The binder covered a largely helical surface of the transcriptional regulator SlyA, from the Terrabacteria group. One part combined a hydrophobic patch with a short loop and neighbouring polar residues; the other ran along a helix bearing both charged and nonpolar side chains.

Target sequence: MLLIRKMWLDMKGVIRTARKKINTELEPFDLTGIEGDLLFLLITGSNNLRQEQLAEQLDIGKAVVSRAVDSLESKGYVIRTRHTIDKRAYVISLTDKALKISHCITDIYDNLYNIARTGIADKDFIFVESLLSRISKNLQHNGDNSD

Starting design, a 94-residue minibinder: SSDEDEEELVKEVKELAKDLEELYEKLKPKFKNMMQVRELIKLLAKIAKEGDTDPEFIRLTLELLAMKMESDDPEIKKARRRVKRVARKAKKLE

Folding the sequences together gives this model.
Amino acid sequence: MLLIRKMWLDMKGVIRTARKKINTELEPFDLTGIEGDLLFLLITGSNNLRQEQLAEQLDIGKAVVSRAVDSLESKGYVIRTRHTIDKRAYVISLTDKALKISHCITDIYDNLYNIARTGIADKDFIFVESLLSRISKNLQHNGDNSD
Amino acid sequence: SSDEDEEELVKEVKELAKDLEELYEKLKPKFKNMMQVRELIKLLAKIAKEGDTDPEFIRLTLELLAMKMESDDPEIKKARRRVKRVARKAKKLE
């Protein structure tokens, strides 16, 4: 019991520290943490995503994504374009302003990830990921022990 | 021998990683966990390049990748089955 409570507090601390570091690095670009996450996804994953795809990929609420896209558009970082087939749908894509800072954005995230992984072997990282996946599965199963 | 079986596994992982990199670039937005899939494919390529023959490490990596590759796309479903098949081969060598 104490061990699992300690683990949850530690994970919260890791997430809080990482978010604070990224947010500080995003300040010169007038970007919030969510806005930085959206730009990072579009830069490194796929340009021309719909808002529901952005929400799905980042696992955040649709209203949160909508407000962040509105803000990024007002700041000149993204545009909405009409879908070529379904003209009621919009896709979100990067502007030249965003492309010009793309290396800066990816460096912020990559540097944090590299710092966080210092001295940790790949197999240890995969073991941690597999344990987190198992814990998530246990919580989703509501105590079903079919395995 | 066990060493030859492990080297054959790594060769199969190398071919799989190359094919998955091509599939990922073609179908990126159809992956529900796009960034996680990308990073796991990169790890498989690293394992193959460095010749890491640890079957448990290879199996756990492939199982995690298969979990993250859920999609309605038929090409992704086919690739996910291949990932699972190679994971089972790795499990037999543990």

All structures and binding changes described here were computed, and none was measured. Each design was made from, and compared with, the best so far, termed the incumbent.

Initially, binder Met34 and Met35 lay against the target patch around Phe40 and Leu41, while the backbone of binder residues 31, 32 and 34 hydrogen-bonded to target Gln57. The binder's second and third helices met the target helix running through Asp122, Ile126 and Ser133.

The edit F57G, in the binder's third helix, lowered predicted affinity. Phe57 had rested against target Asp122, Lys123 and Ile126, whereas glycine kept no steady contact. A new hydrogen bond from binder Lys68 to target Ser133 apparently did not make up for the missing ring, and glycine may also have weakened the helix.

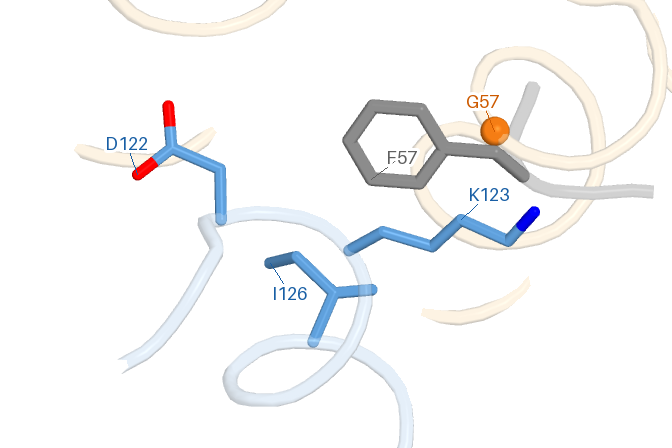
F57G beside target Asp122, Lys123 and Ile126, with the old side chain in gray, the new one in orange and target residues in blue. These views use one predicted model apiece and draw its polar contacts as dashes; the description keeps to bonds found in a majority of the models.

A design combining F31V, K46M, D54E and L60E was strongly disfavored by the calculation. In the incumbent, Phe31 had made a backbone hydrogen bond to target Gln57, Lys46 and Asp54 had formed salt bridges with target Asp122 and Lys123, and Leu60 had touched target Phe127. The variant could not be placed reliably on the target. Removing a charge partner and putting a carboxylate beside an aromatic ring were plausible costs, but the four edits could not be separated.

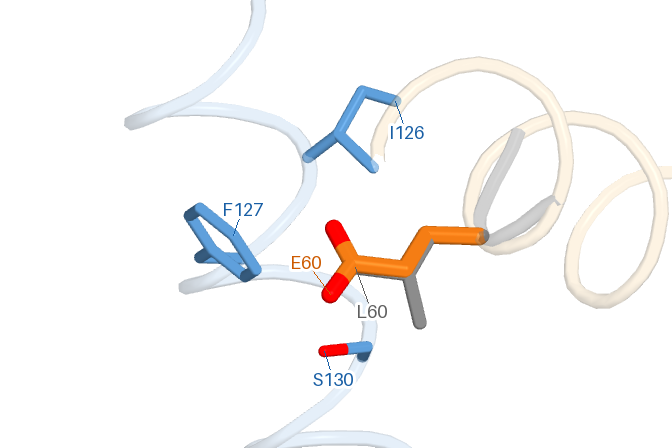
L60E near target Ile126, Phe127 and Ser130, with the variant laid onto the earlier design's pose.

With M35L and L43T, both in the second helix, predicted affinity rose. Leu35 kept methionine's contacts with target Phe40 and Leu41 and also reached Thr44, while Thr43 only grazed target Ile126, where leucine had met both Asp122 and Ile126. Binder Glu56 gained contact with target Lys123, and binder Lys68 bonded to target Ser133. The less flexible leucine may have suited the hydrophobic patch, although neither edit was tested alone. Both were carried forward.

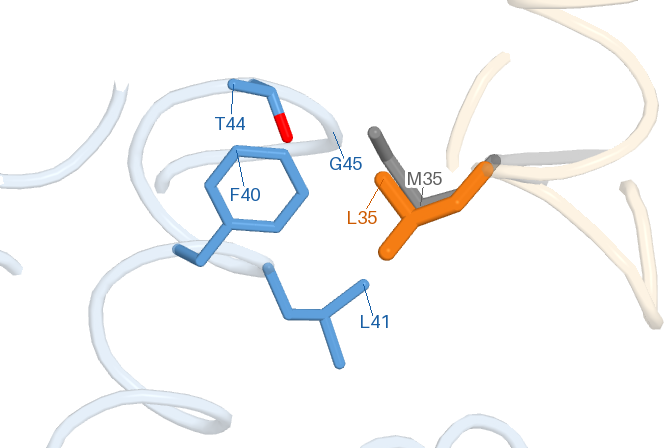
M35L among target Phe40, Leu41, Thr44 and Gly45.

The third-helix pair E56L and F57L underperformed in silico by a wide margin. Glu56 had formed a salt bridge with target Lys123, which Leu56 could not replace. Leu57 still met target Asp122 and Lys123 but no longer reached Ile126. The design thus gave up a charge pair and a nonpolar contact together, and either could have mattered.

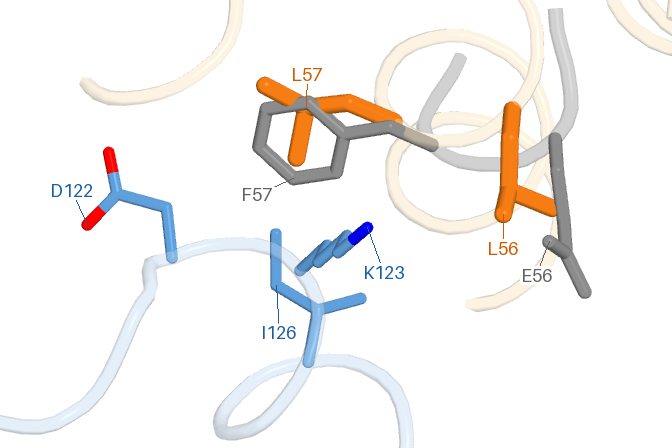
F57L and E56L opposite target Asp122, Lys123 and Ile126.

M67E, further along the same helix, was predicted to be helpful. Met67 had only brushed target Ser130, Ser133 and Arg134. Glutamate hydrogen-bonded to Ser133, which binder Lys68 ceased to do, and formed a salt bridge with target Lys137. Binder Asp54 and Leu64 also gained contacts with target Lys123 and Ser130, respectively. A carboxylate seemed better matched than methionine to this polar, basic stretch, and the design became the incumbent.

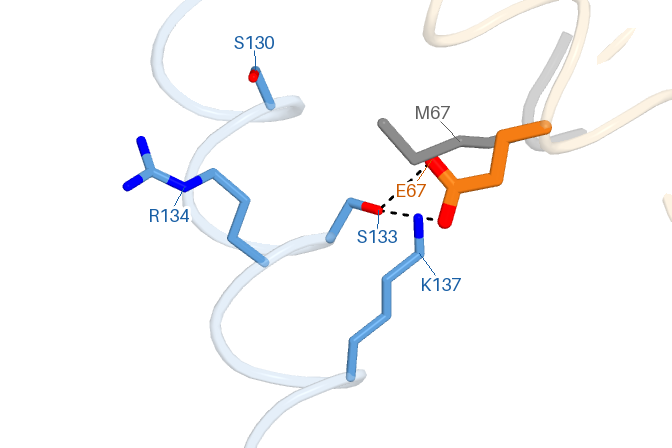
M67E near target Ser130, Ser133, Arg134 and Lys137.

The set E6V, V10L, T43I and F57Y was favored by the calculation. Positions 6 and 10, in the first helix, had no steady target contact before or after. Ile43 met target Ile126, as threonine did in the incumbent, and Tyr57 retained the ring's contacts with target Asp122, Lys123 and Ile126. Binder Glu56 lost its salt bridge, so the contacts offered no clear explanation. Isoleucine may have been a better nonpolar partner for Ile126, but no edit could be credited individually. All four were retained.

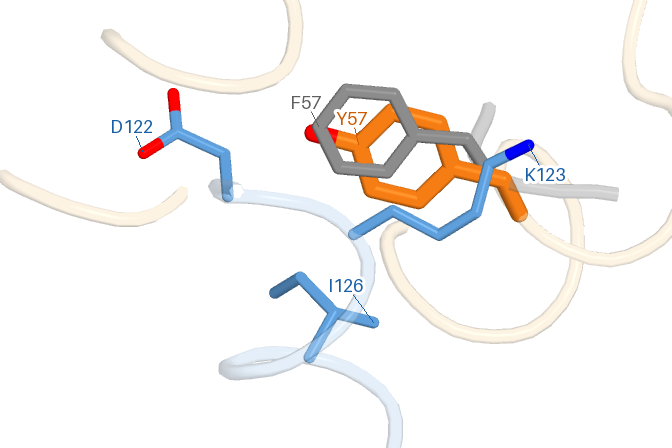
F57Y against target Asp122, Lys123 and Ile126.

Combining K28L with the reversion Y57F made the design less likely to bind, by the model. Lys28, in the first helix, had hydrogen-bonded to the backbone of target Gly45; leucine, unable to do so, leaned on Ser46 instead. Phe57 touched the same residues as tyrosine. Although binder Met34, Arg38 and Leu60 picked up contacts, these apparently did not offset the loss of the lysine's bond, the tyrosine's hydroxyl or both.

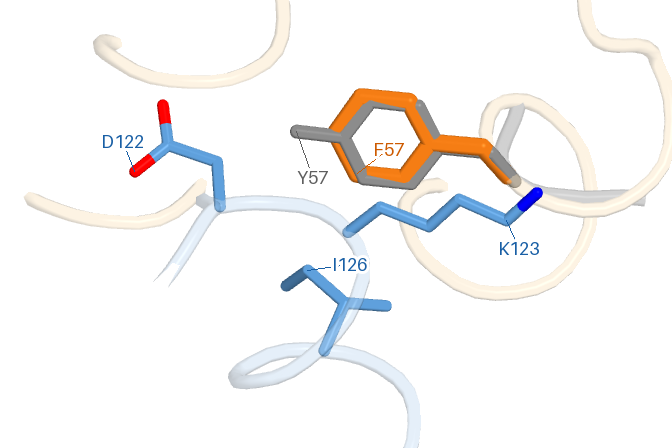
Y57F beside target Asp122, Lys123 and Ile126.

R38P, in the second helix, was predicted to be harmful. Arg38 had donated a hydrogen bond to the backbone of target Thr44, whereas proline made no steady contact, and binder Lys32 lost touch with target Glu56. Because proline also disrupts helices, the cost could have come from backbone distortion as well as from the missing bond.

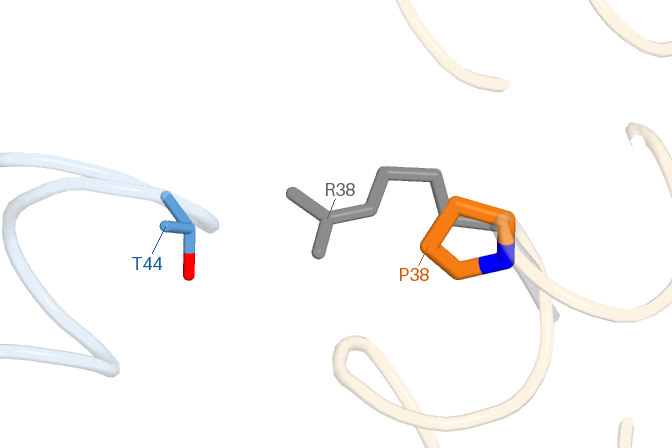
R38P near target Thr44.

Predicted affinity fell sharply with P29A and E67F. Pro29, in the first helix, had lightly touched target Ser46, Leu49 and Gln53, and alanine made a backbone hydrogen bond to Gln53. Phe67 lay against target Ser133 but could not reproduce glutamate's hydrogen bond. Binder Met34 exchanged target Leu41 for Leu49, and binder Leu64 lost target Ile126 and Ser130, suggesting that both parts of the interface had shifted.

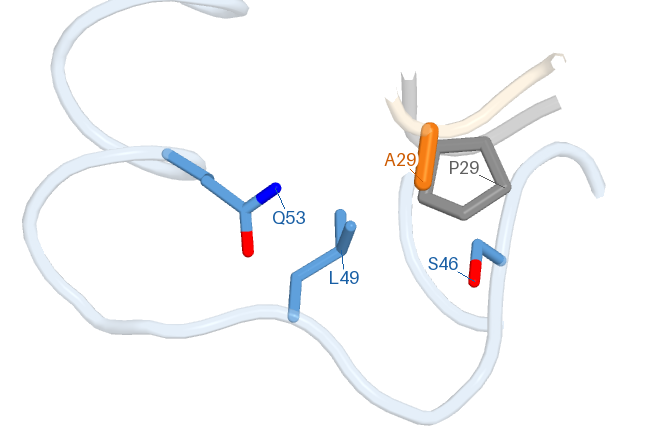
P29A near target Ser46, Leu49 and Gln53.

The calculation strongly disfavored P29D together with L35F. Asp29 remained at the margin, just reaching target Leu49 and Gln53. Whereas Leu35 had sat against target Phe40 and Leu41, Phe35 left that patch and only skimmed Gln57, and binder Met34 lost target Ser46. The loss of this hydrophobic contact was a likely contributor.

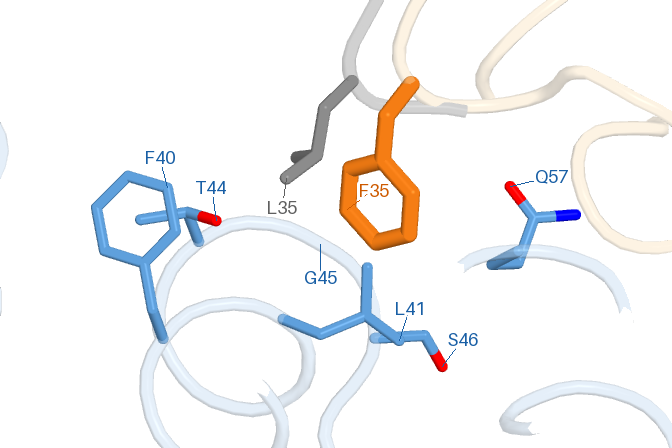
L35F with target Phe40, Leu41, Thr44, Gly45, Ser46 and Gln57.

A design carrying N33D, L40A, Y57H and L64F was much less likely to bind, by the model. Loop residue 33 remained barely in reach of target Gln57, and Ala40 lost leucine's slight contact with target Ile126. Of tyrosine's partners, His57 kept only Lys123, while Phe64 kept target Ile126 and Glu129 but lost Ser130. Reduced cover of the target helix may have outweighed a restored salt bridge between binder Glu56 and target Lys123, though the individual costs were unresolved.

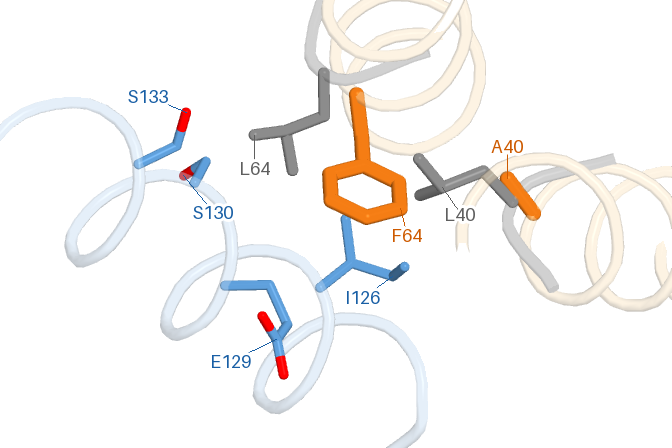
L64F and L40A along target Ile126, Glu129, Ser130 and Ser133.

On its own, L35F underperformed in silico. This time the ring stayed against target Phe40 and Leu41, as leucine had, but binder Met34 again lost target Ser46. The site therefore seemed sensitive to shape, with the larger side chain perhaps displacing its neighbour. The drop was smaller than with P29D present, suggesting that aspartate had added a cost in that combination.

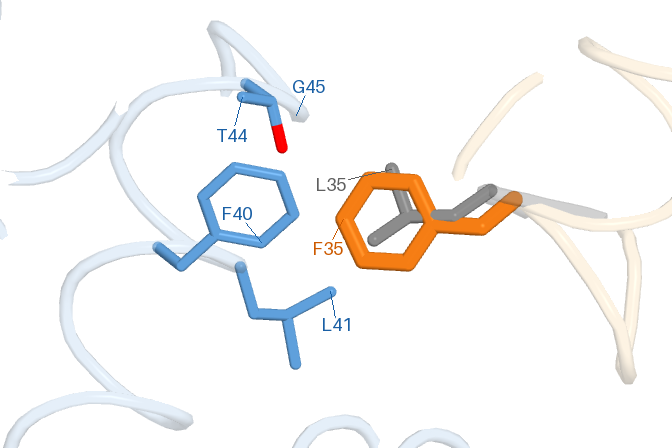
L35F facing target Phe40, Leu41, Thr44 and Gly45.

The reversion L35M, paired with Y57L, caused a large fall in predicted affinity. Met35 touched target Leu41 and Thr44 but missed Phe40, and Leu57 held only target Lys123, losing Asp122 and Ile126. Both nonpolar anchors were thus diminished at once. As in the earlier design containing Leu57, that side chain failed to reach Ile126.

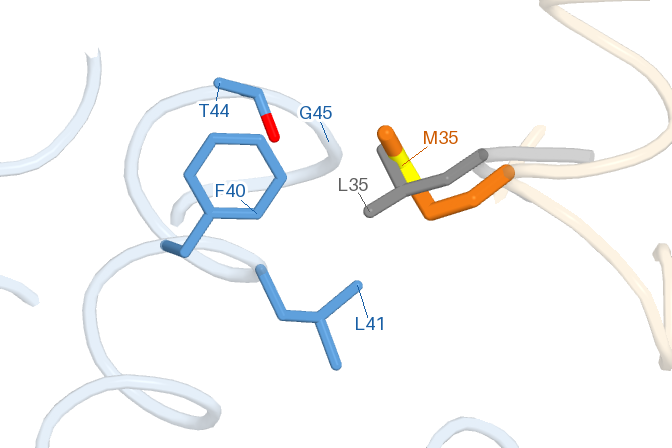
L35M beside target Phe40, Leu41, Thr44 and Gly45.

Together, L35I and R38E were predicted to be harmful. Ile35 preserved the contacts with target Phe40 and Leu41, and binder Met34 gained target Leu49. Glu38, however, had no donor for the backbone of target Thr44 and made no steady contact. This agreed with R38P in pointing to the arginine's hydrogen bond, although a cost from isoleucine's branching close to the backbone could not be excluded.

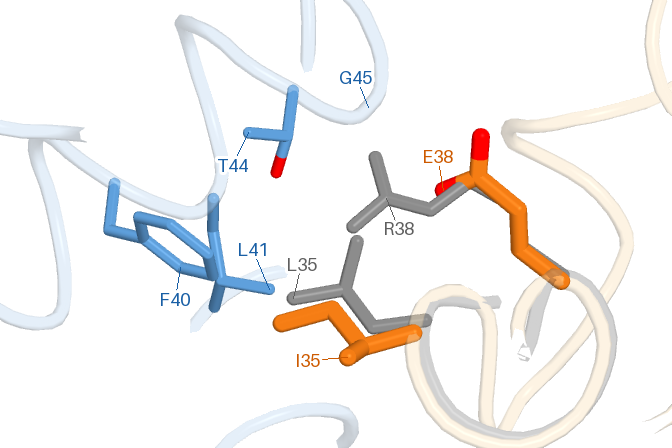
L35I and R38E near target Phe40, Leu41, Thr44 and Gly45.

The loop edits K32F and N33K reduced predicted affinity. Phe32 kept the backbone hydrogen bond to target Gln57 but lost lysine's contact with target Glu56. Lys33 came only marginally near Glu56 and Gln57, much as asparagine had near Gln57. Moving the positive charge along by one residue apparently did not replace Lys32 beside the acidic side chain.

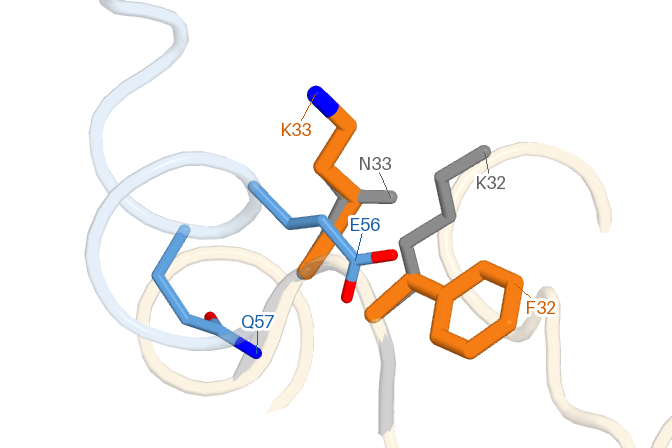
K32F and N33K beside target Glu56 and Gln57.

P29I with E67L was disfavored by the calculation. Ile29 made firmer contact with target Leu49 than proline had, but Leu67 scarcely touched target Ser133 and lost the hydrogen bond. Binder Met34 and Leu64 also lost target Leu41 and Ser130, respectively. The pattern resembled that of P29A with E67F and was consistent with a polar preference at 67, although both designs also removed Pro29.

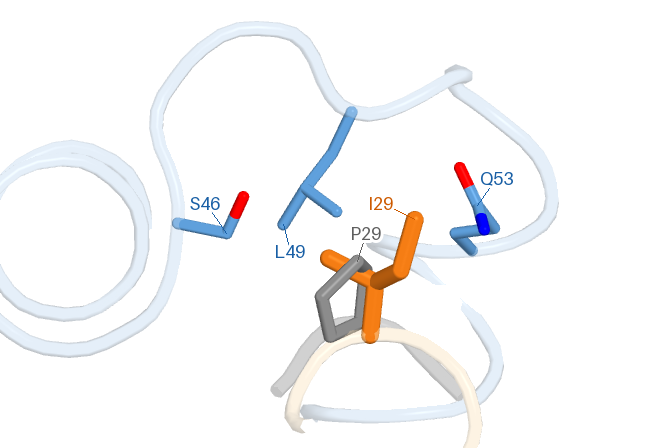
P29I near target Ser46, Leu49 and Gln53.

The best design overall was the incumbent established by E6V, V10L, T43I and F57Y. It differed from the start by E6V, V10L, M35L, L43I, F57Y and M67E, had a confidently modelled interface, and was predicted to bind far better.

Final design: SSDEDVEELLKEVKELAKDLEELYEKLKPKFKNMLQVRELIKILAKIAKEGDTDPEYIRLTLELLAEKMESDDPEIKKARRRVKRVARKAKKLE

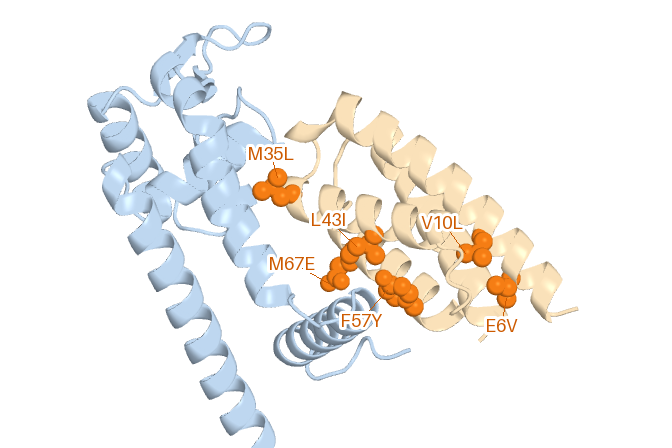
The final complex, with the target in pale blue, the binder in pale orange and side chains differing from the start as orange spheres.

Overall, the predictions favored two nonpolar anchors bordered by polar contacts. At target Phe40 and Leu41, they favored leucine at binder position 35, next to Met34. Across target Asp122, Lys123 and Ile126, they favored a six-membered aromatic ring at 57, tyrosine in the best design, with Ile43 and Leu64 also covering Ile126. Around these anchors, the preferred design had Lys28 and Arg38 donating hydrogen bonds to the target backbone, Lys32 beside target Glu56, loop backbone bonds to target Gln57, and Lys46 and Asp54 paired with target Asp122 and Lys123. Glutamate was favored at 67, where its hydrogen bond to target Ser133 persisted, although the salt bridge to Lys137 did not.

Single edits argued against glycine at 57, phenylalanine at 35 and proline at 38. Less directly, combined edits argued against leucine or histidine at 57, nonpolar residues at 28, 32 or 67, an acidic residue at 38 or 60, and replacement of Pro29.